Design review: a minibinder against the regulatory protein RecX

The target is RecX from a Lentimicrobiaceae bacterium, possibly a single domain of it: MDKFSALKKMLHYCNYQDRCKKEIYSKLNSLELDDDNDKNFIIDFLQDEGFINDERYCRLYVKSKLNVKKWGVNKIKLSLISKGIDKDIIDNVLSEIDENLFKDELINLLKNKKINETDPYKRKAKLVRYAVSKGYSLSLVLEVYEDISQ

The starting design is a 68-residue minibinder: MTKKKKEEIKKIKERMERVFDILEDFAKKILKKVPDDPERRRLERIFFRIFFIVYIFFQKQIRKIEKE

The two are predicted to dock like this:
Amino acid sequence: MDKFSALKKMLHYCNYQDRCKKEIYSKLNSLELDDDNDKNFIIDFLQDEGFINDERYCRLYVKSKLNVKKWGVNKIKLSLISKGIDKDIIDNVLSEIDENLFKDELINLLKNKKINETDPYKRKAKLVRYAVSKGYSLSLVLEVYEDISQ
Amino acid sequence: MTKKKKEEIKKIKERMERVFDILEDFAKKILKKVPDDPERRRLERIFFRIFFIVYIFFQKQIRKIEKE
Repeated sequence: MDKFSALKKMLHYCNYQDRCKKEIYSKLNSLELDDDNDKNFIIDFLQDEGFINDERYCRLYVKSKLNVKKWGVNKIKLSLISKGIDKDIIDNVLSEIDENLFKDELINLLKNKKINETDPYKRKAKLVRYAVSKGYSLSLVLEVYEDISQ
Repeated sequence: MTKKKKEEIKKIKERMERVFDILEDFAKKILKKVPDDPERRRLERIFFRIFFIVYIFFQKQIRKIEKE
């Protein structure tokens, strides 16, 4: 595949949905280019034109996972790391989010989760395990659980 | 989306592909005549920018129809 055909495919790929750097590199590598130097040339072009912007991707991803999937900070962070987003970008974006938004979602998560367990001690353990699995820190989960349980 | 809107968008996409084919052929003919050096790379980037401008021009027309 020549570099112009590859550029056309990459323009369609990026226009279809927002893509992180790792996804763009992966897609480009799947397009059997004739010359590896052309690969670097296309990457440089996409970067210069603003198609490769992991900060923008990260901001959109965080908002989506908190609001739609109700994920806590830890799960969002691990998912972004797996997408190859730089740790400094992730930490900066997460630091801008109001902590109360995560706490409010955790309160709703704990109040709405139905556990088939009659033993109060075992029920607490199952709820805490569930919230931690959604990405909320143990300290925050225990704090919120104490506040809503009495 | 109506059949009329879908057919209009299809015609725009077909026109875009024809323009790309012409630009690609032109770019390849010109680049064959230039030595493989920094000046060739600069010219390649100019052609990439032209491709990008053409792409954006046609995508804007498509989005306009989708919003009607």

The site is a mostly helical surface where the target's F4, L7, L11, F41, I42, F45 and F51 form a hydrophobic patch, bordered by its polar D2, K3, K8, N15, D38, D48 and E49. The binder's first helix runs past target F4 and K8, while its second covers the rest of the patch. All structures and binding effects here are computed estimates that only experiments could confirm.

Each variant is built on, and compared with, the incumbent, the best design so far. Residues belong to the binder unless marked as the target's.

1. With E24P in the first helix and E44P, F52L and Y55A in the second, predicted affinity falls sharply. No reliable bound structure emerges. In the starting design, E24 rests on target F4, E44 pairs with target K3, F52 lies against target F45, E49 and F51, and Y55 reaches target L11 and N15. Proline lacks the backbone NH that a helix needs, so placing one in each helix is a likely cause, though the other mutations may contribute.

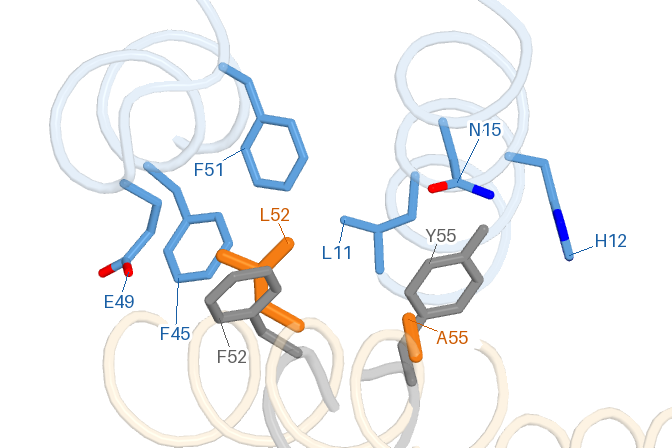
F52L and Y55A, laid onto the earlier design's pose, with old side chains in gray, new ones in orange and target L11, H12, N15, F45, E49 and F51 in blue. In every panel, a dashed line is a polar contact in that particular model; a bond that most other predictions lack is treated as absent in the text.

2. F20M in the first helix, with R41F, F48H and R63L in the second, is expected to hurt badly. The model cannot place this variant with confidence. F48 sits in the middle of the patch, against target K3, F4, L7, F41, I42 and F45, where a polar histidine is probably a poor substitute. The variant also replaces F20 beside target K8 and removes R41's salt bridge to target D38, so the blame may be shared. R63 had no steady contact to lose.

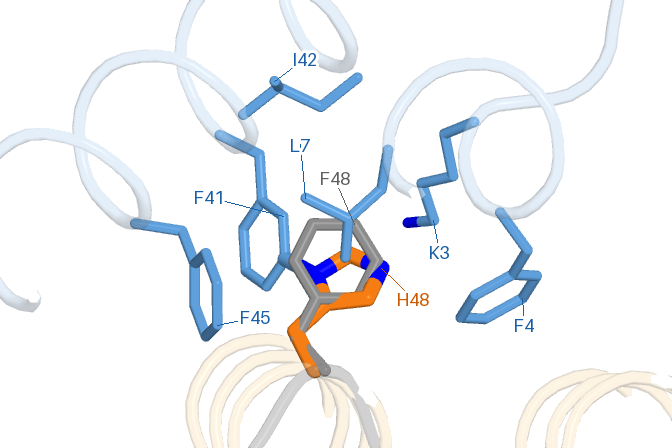
F48H with target K3, F4, L7, F41, I42 and F45.

3. E17D and F51L, one in each helix, make predicted binding stronger. D17 keeps the salt bridge to target K8, and L51 lies against target F4 and L7 as the phenylalanine did. Both are smaller residues of similar character and may fit more comfortably, but the unchanged contacts do not explain the gain. This variant becomes the incumbent.

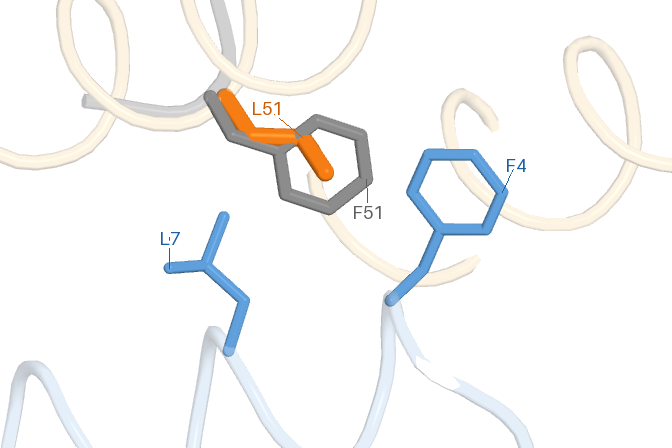
F51L with target F4 and L7.

4. The charge reversals D17K and E44K are expected to reduce affinity greatly. The binding mode becomes uncertain. D17 in the first helix paired with target K8, and E44 in the second with target K3. Each mutation puts a lysine opposite a lysine, plausibly turning attraction into repulsion.

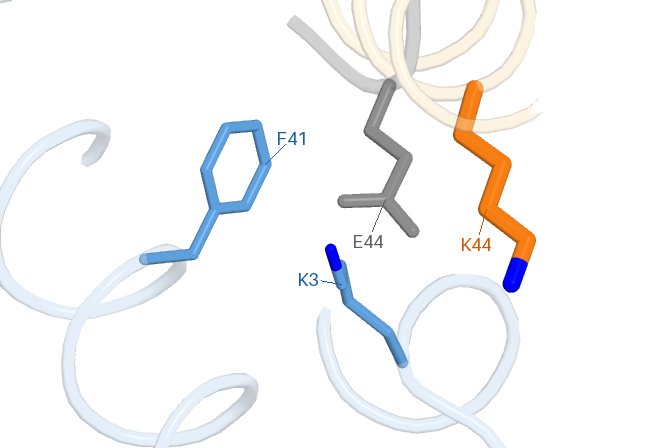
E44K with target K3 and F41.

5. A27S with F48L is far inferior by the score. There is no dependable complex to inspect. Serine adds a hydroxyl where A27, on the first helix, touches target F4. Leucine keeps position 48 hydrophobic, but its short, branched side chain may not span the patch from target F4 to F45. Either could be responsible.

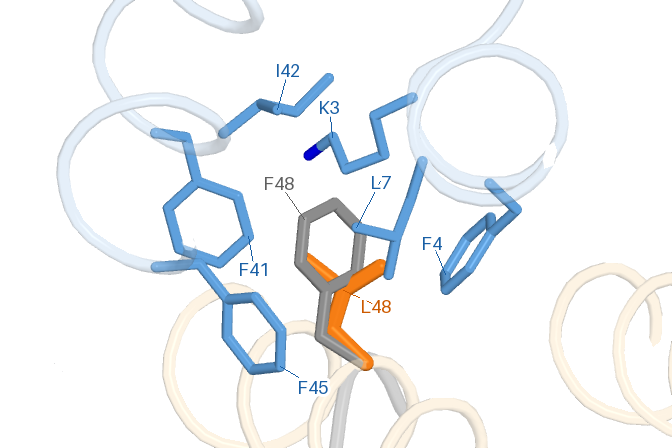
F48L with target K3, F4, L7, F41, I42 and F45.

6. Predicted affinity rises with R41K and F52M, both in the second helix. In the incumbent, R41 pairs with target D38 but also sits near the like charge of target K3. K41 has neither interaction and only grazes target F41. M52 keeps the contacts with target F45, E49 and F51 while losing one with target L11. Less repulsion or an easier fit for flexible methionine might explain the gain. Both mutations pass into the new incumbent.

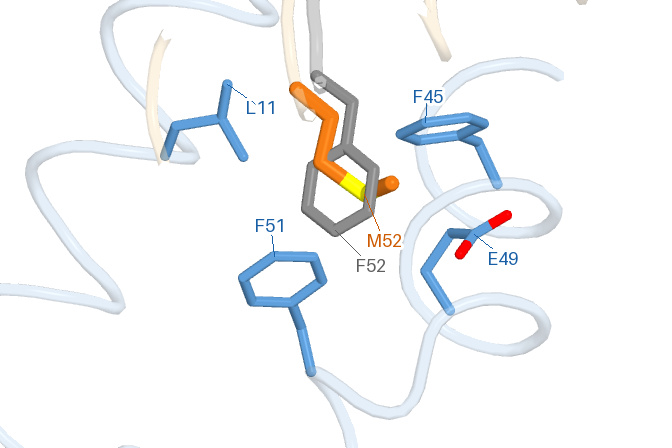
F52M with target L11, F45, E49 and F51.

7. K28L and K29R, neighbors in the first helix, leave predicted binding about the same. L28 still rests on target D2 and F4 but cannot form lysine's salt bridge to target D2, which suggests that this ion pair is dispensable. Position 29 has no steady target contact with either side chain. The incumbent stays.

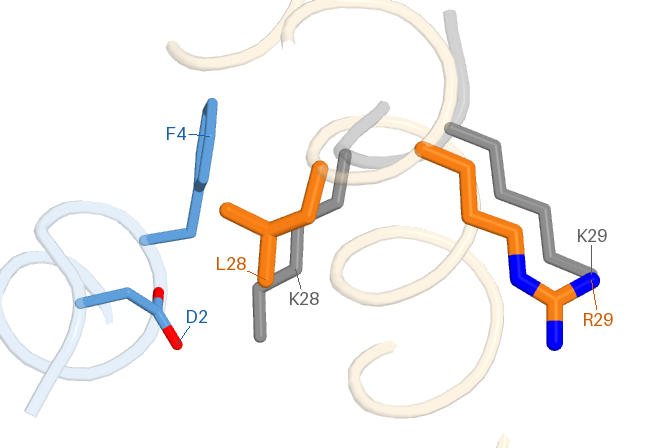
K28L and K29R with target D2 and F4.

8. With D17E and L31M in the first helix, predicted binding is weaker. The restored glutamate still pairs with target K8, M31 loses leucine's contact with target F4, and R63 gains a hydrogen bond to target N15. A preference for the shorter acid would agree with variant 3, but methionine may also suit position 31 poorly. The contacts do not settle the matter.

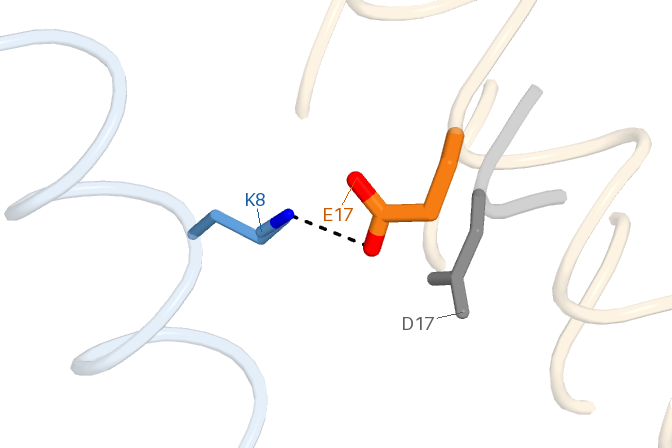
D17E with target K8.

9. F20K in the first helix and Q59L in the second lower predicted affinity steeply. K20 still lies along target K8, now bringing a positive charge to it. L59 touches target H12 and N15 but loses glutamine's hydrogen bond to the latter, while R63 gains one to that asparagine's backbone. The first helix also loses E24's hydrogen bond to target S5 and K28's contacts with target D2. Repulsion at position 20 may be displacing that helix, though the lost bond at 59 could matter too.

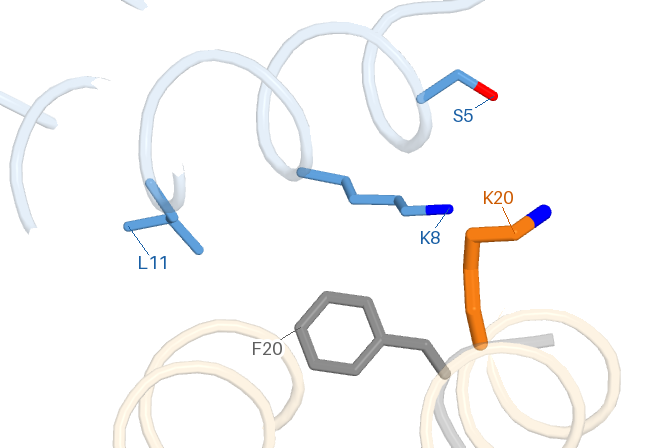
F20K with target S5, K8 and L11.

10. Combining K28R and L31F in the first helix with F47Q and F48Y in the second is expected to hurt severely. The resulting complex is too uncertain to read. All of the replaced residues touch target F4. Arginine preserves the charge at 28, but F31 adds bulk, Q47 makes a hydrophobic contact polar, and Y48 brings a hydroxyl into the center of the patch. Crowding and buried polar groups are both plausible causes.

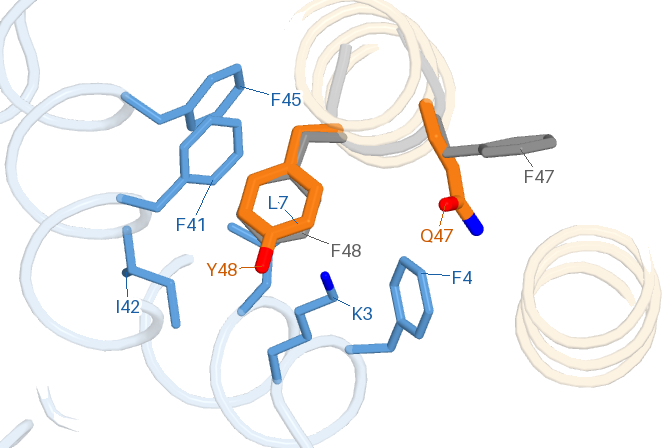
F48Y and F47Q with target K3, F4, L7, F41, I42 and F45.

11. For F48L with Y55L, both in the second helix, predicted binding is much weaker. No trustworthy pose is found. The incumbent's Y55 lies against target L11, H12 and N15 and hydrogen bonds to the L11 backbone and to the other two. Leucine offers neither the ring nor the hydroxyl. F48L has now accompanied a large loss with different partners, which casts suspicion on it without isolating it.

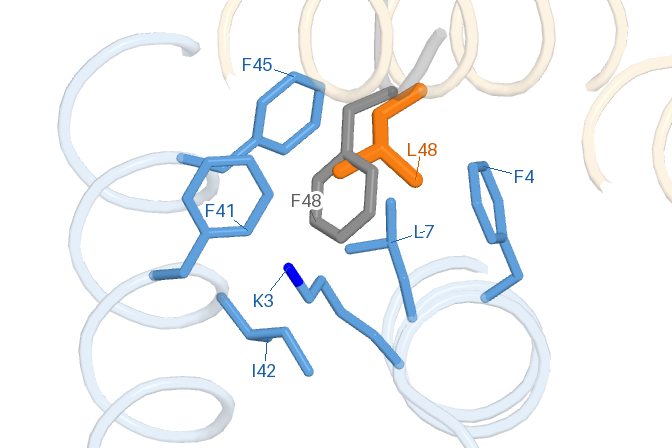
F48L with target K3, F4, L7, F41, I42 and F45.

12. Predicted affinity drops a long way with R49Y and Y55K in the second helix. Y49 trades the salt bridge to target E49 for a hydrogen bond and packing against target F45 and E49. K55 still touches target L11 and H12, but loses target N15 and all of tyrosine's hydrogen bonds. The cost may come from the missing ion pair, or from a charged chain replacing a ring beside the hydrophobic target L11.

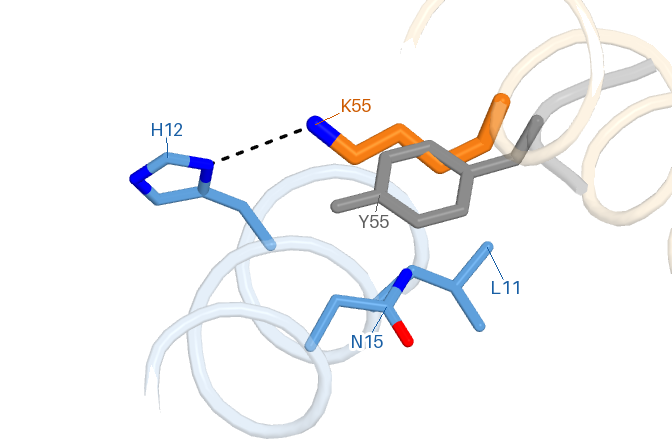
Y55K with target L11, H12 and N15.

13. F20R and E24D in the first helix, with Q59R and R63Y in the second, give a variant far inferior by the score. Its placement on the target is unresolved. R20 would bring positive charge toward target K8, as K20 did. D24 may be too short to keep E24's contacts with target F4 and S5. R59 replaces a hydrogen-bond partner of target N15, which R63 only brushed. Positions 20 and 59 again change together, so their effects remain entangled.

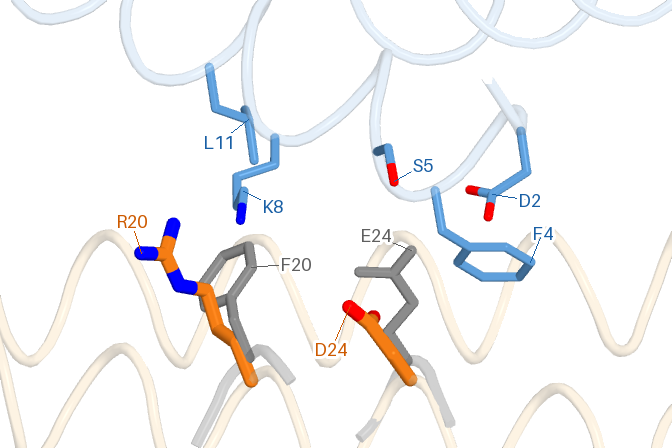
E24D and F20R with target D2, F4, S5, K8 and L11.

14. K13E, F48M, Y55F and E68Q leave predicted affinity essentially unchanged. Position 13 in the first helix and position 68 at the chain's end make no steady target contact. M48 retains all of phenylalanine's partners except target I42, so an aromatic ring appears optional there, and an unbranched chain may adapt where leucine cannot. F55 loses the hydrogen bonds but still covers target L11, H12 and N15, suggesting that the ring matters more than the hydroxyl. The incumbent is retained.

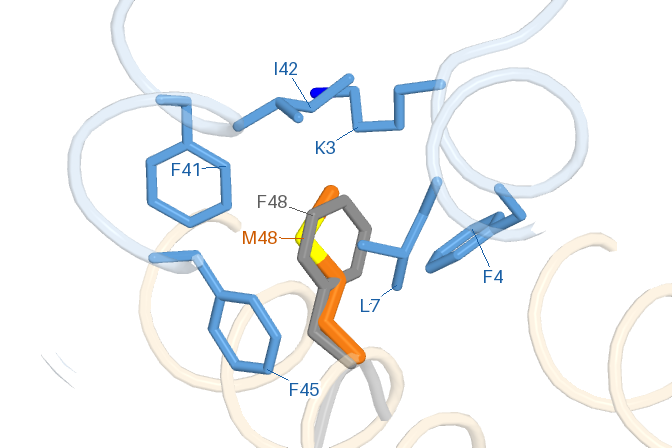
F48M with target K3, F4, L7, F41, I42 and F45.

15. F20I and L31V, both in the first helix, are expected neither to help nor to hurt appreciably. I20 still lies against target K8, while V31 hardly reaches target F4. D21 replaces D17 as the salt-bridge partner of target K8, and E44 gains contact with target F4. E24 loses both its hydrogen bond to target S5 and its unfavorable proximity to target D2. These shifts may offset one another, and a close contact at 31 seems unnecessary. Neither mutation is carried forward.

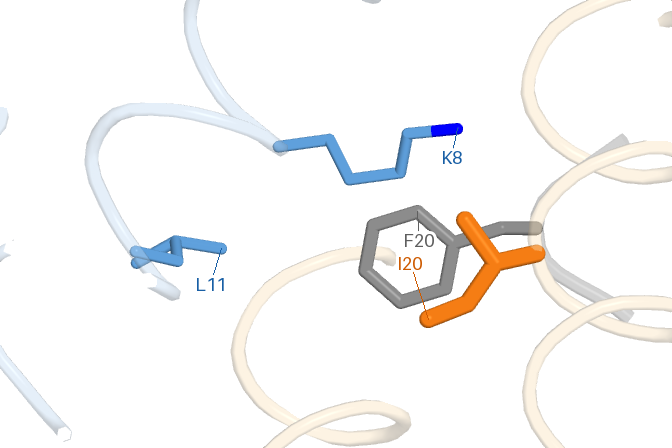
F20I with target K8 and L11.

16. K41L, M52A, Y55F and I56R, all in the second helix, are expected to enhance affinity. L41 packs against target F41, which lysine only grazed. A52 still touches target F45 and F51 but no longer target E49. Where I56 had no steady contact, R56 lies on target F51 and hydrogen bonds to the backbone of target E49, perhaps using room freed by alanine. F55 keeps tyrosine's packing without its hydrogen bonds. F20 also gains contact with target L11, and R63 a hydrogen bond to target N15. The added contacts plausibly account for the gain, though no single mutation can be credited. This variant becomes the incumbent.

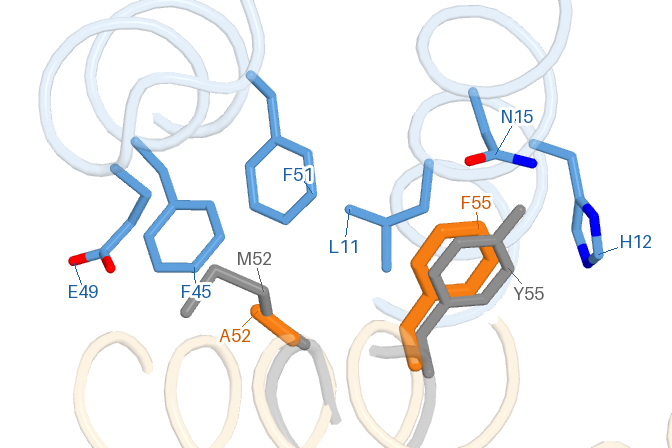
Y55F and M52A with target L11, H12, N15, F45, E49 and F51.

Variant 16 is the best design overall, with a confidently modelled interface and much stronger predicted binding than the start. It carries E17D, R41L, F51L, F52A, Y55F and I56R: MTKKKKEEIKKIKERMDRVFDILEDFAKKILKKVPDDPERLRLERIFFRILAIVFRFFQKQIRKIEKE

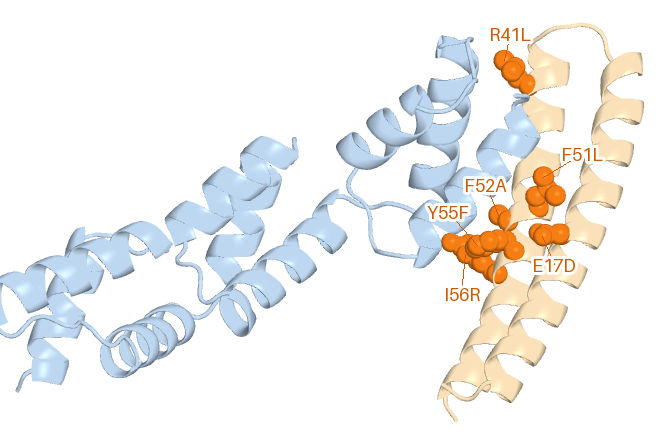
The final complex, with the target in pale blue, the binder in pale orange and side chains that differ from the start as orange spheres.

Against this target, the predictions favor a hydrophobic center with complementary charges around it, though every variant changed several residues, so each preference is an inference. Position 48 anchors the patch with phenylalanine, and methionine is tolerated. A27, L31, F47 and L51 surround target F4, L41 meets target F41, and an aromatic ring at 55 covers target L11, H12 and N15 without needing a hydroxyl. Position 20 suits a hydrophobic residue such as phenylalanine or isoleucine, while 52 can be as small as alanine when paired with R56.

At the rim, the predictions favor acids at 17 and 44 facing target K8 and K3, arginines at 45 and 49 facing target D48 and E49, and hydrogen-bond partners for target N15 at 59 and 63. They argue against proline in the helices, positive charge at 17, 20, 44 or 55, and histidine, tyrosine or leucine at 48.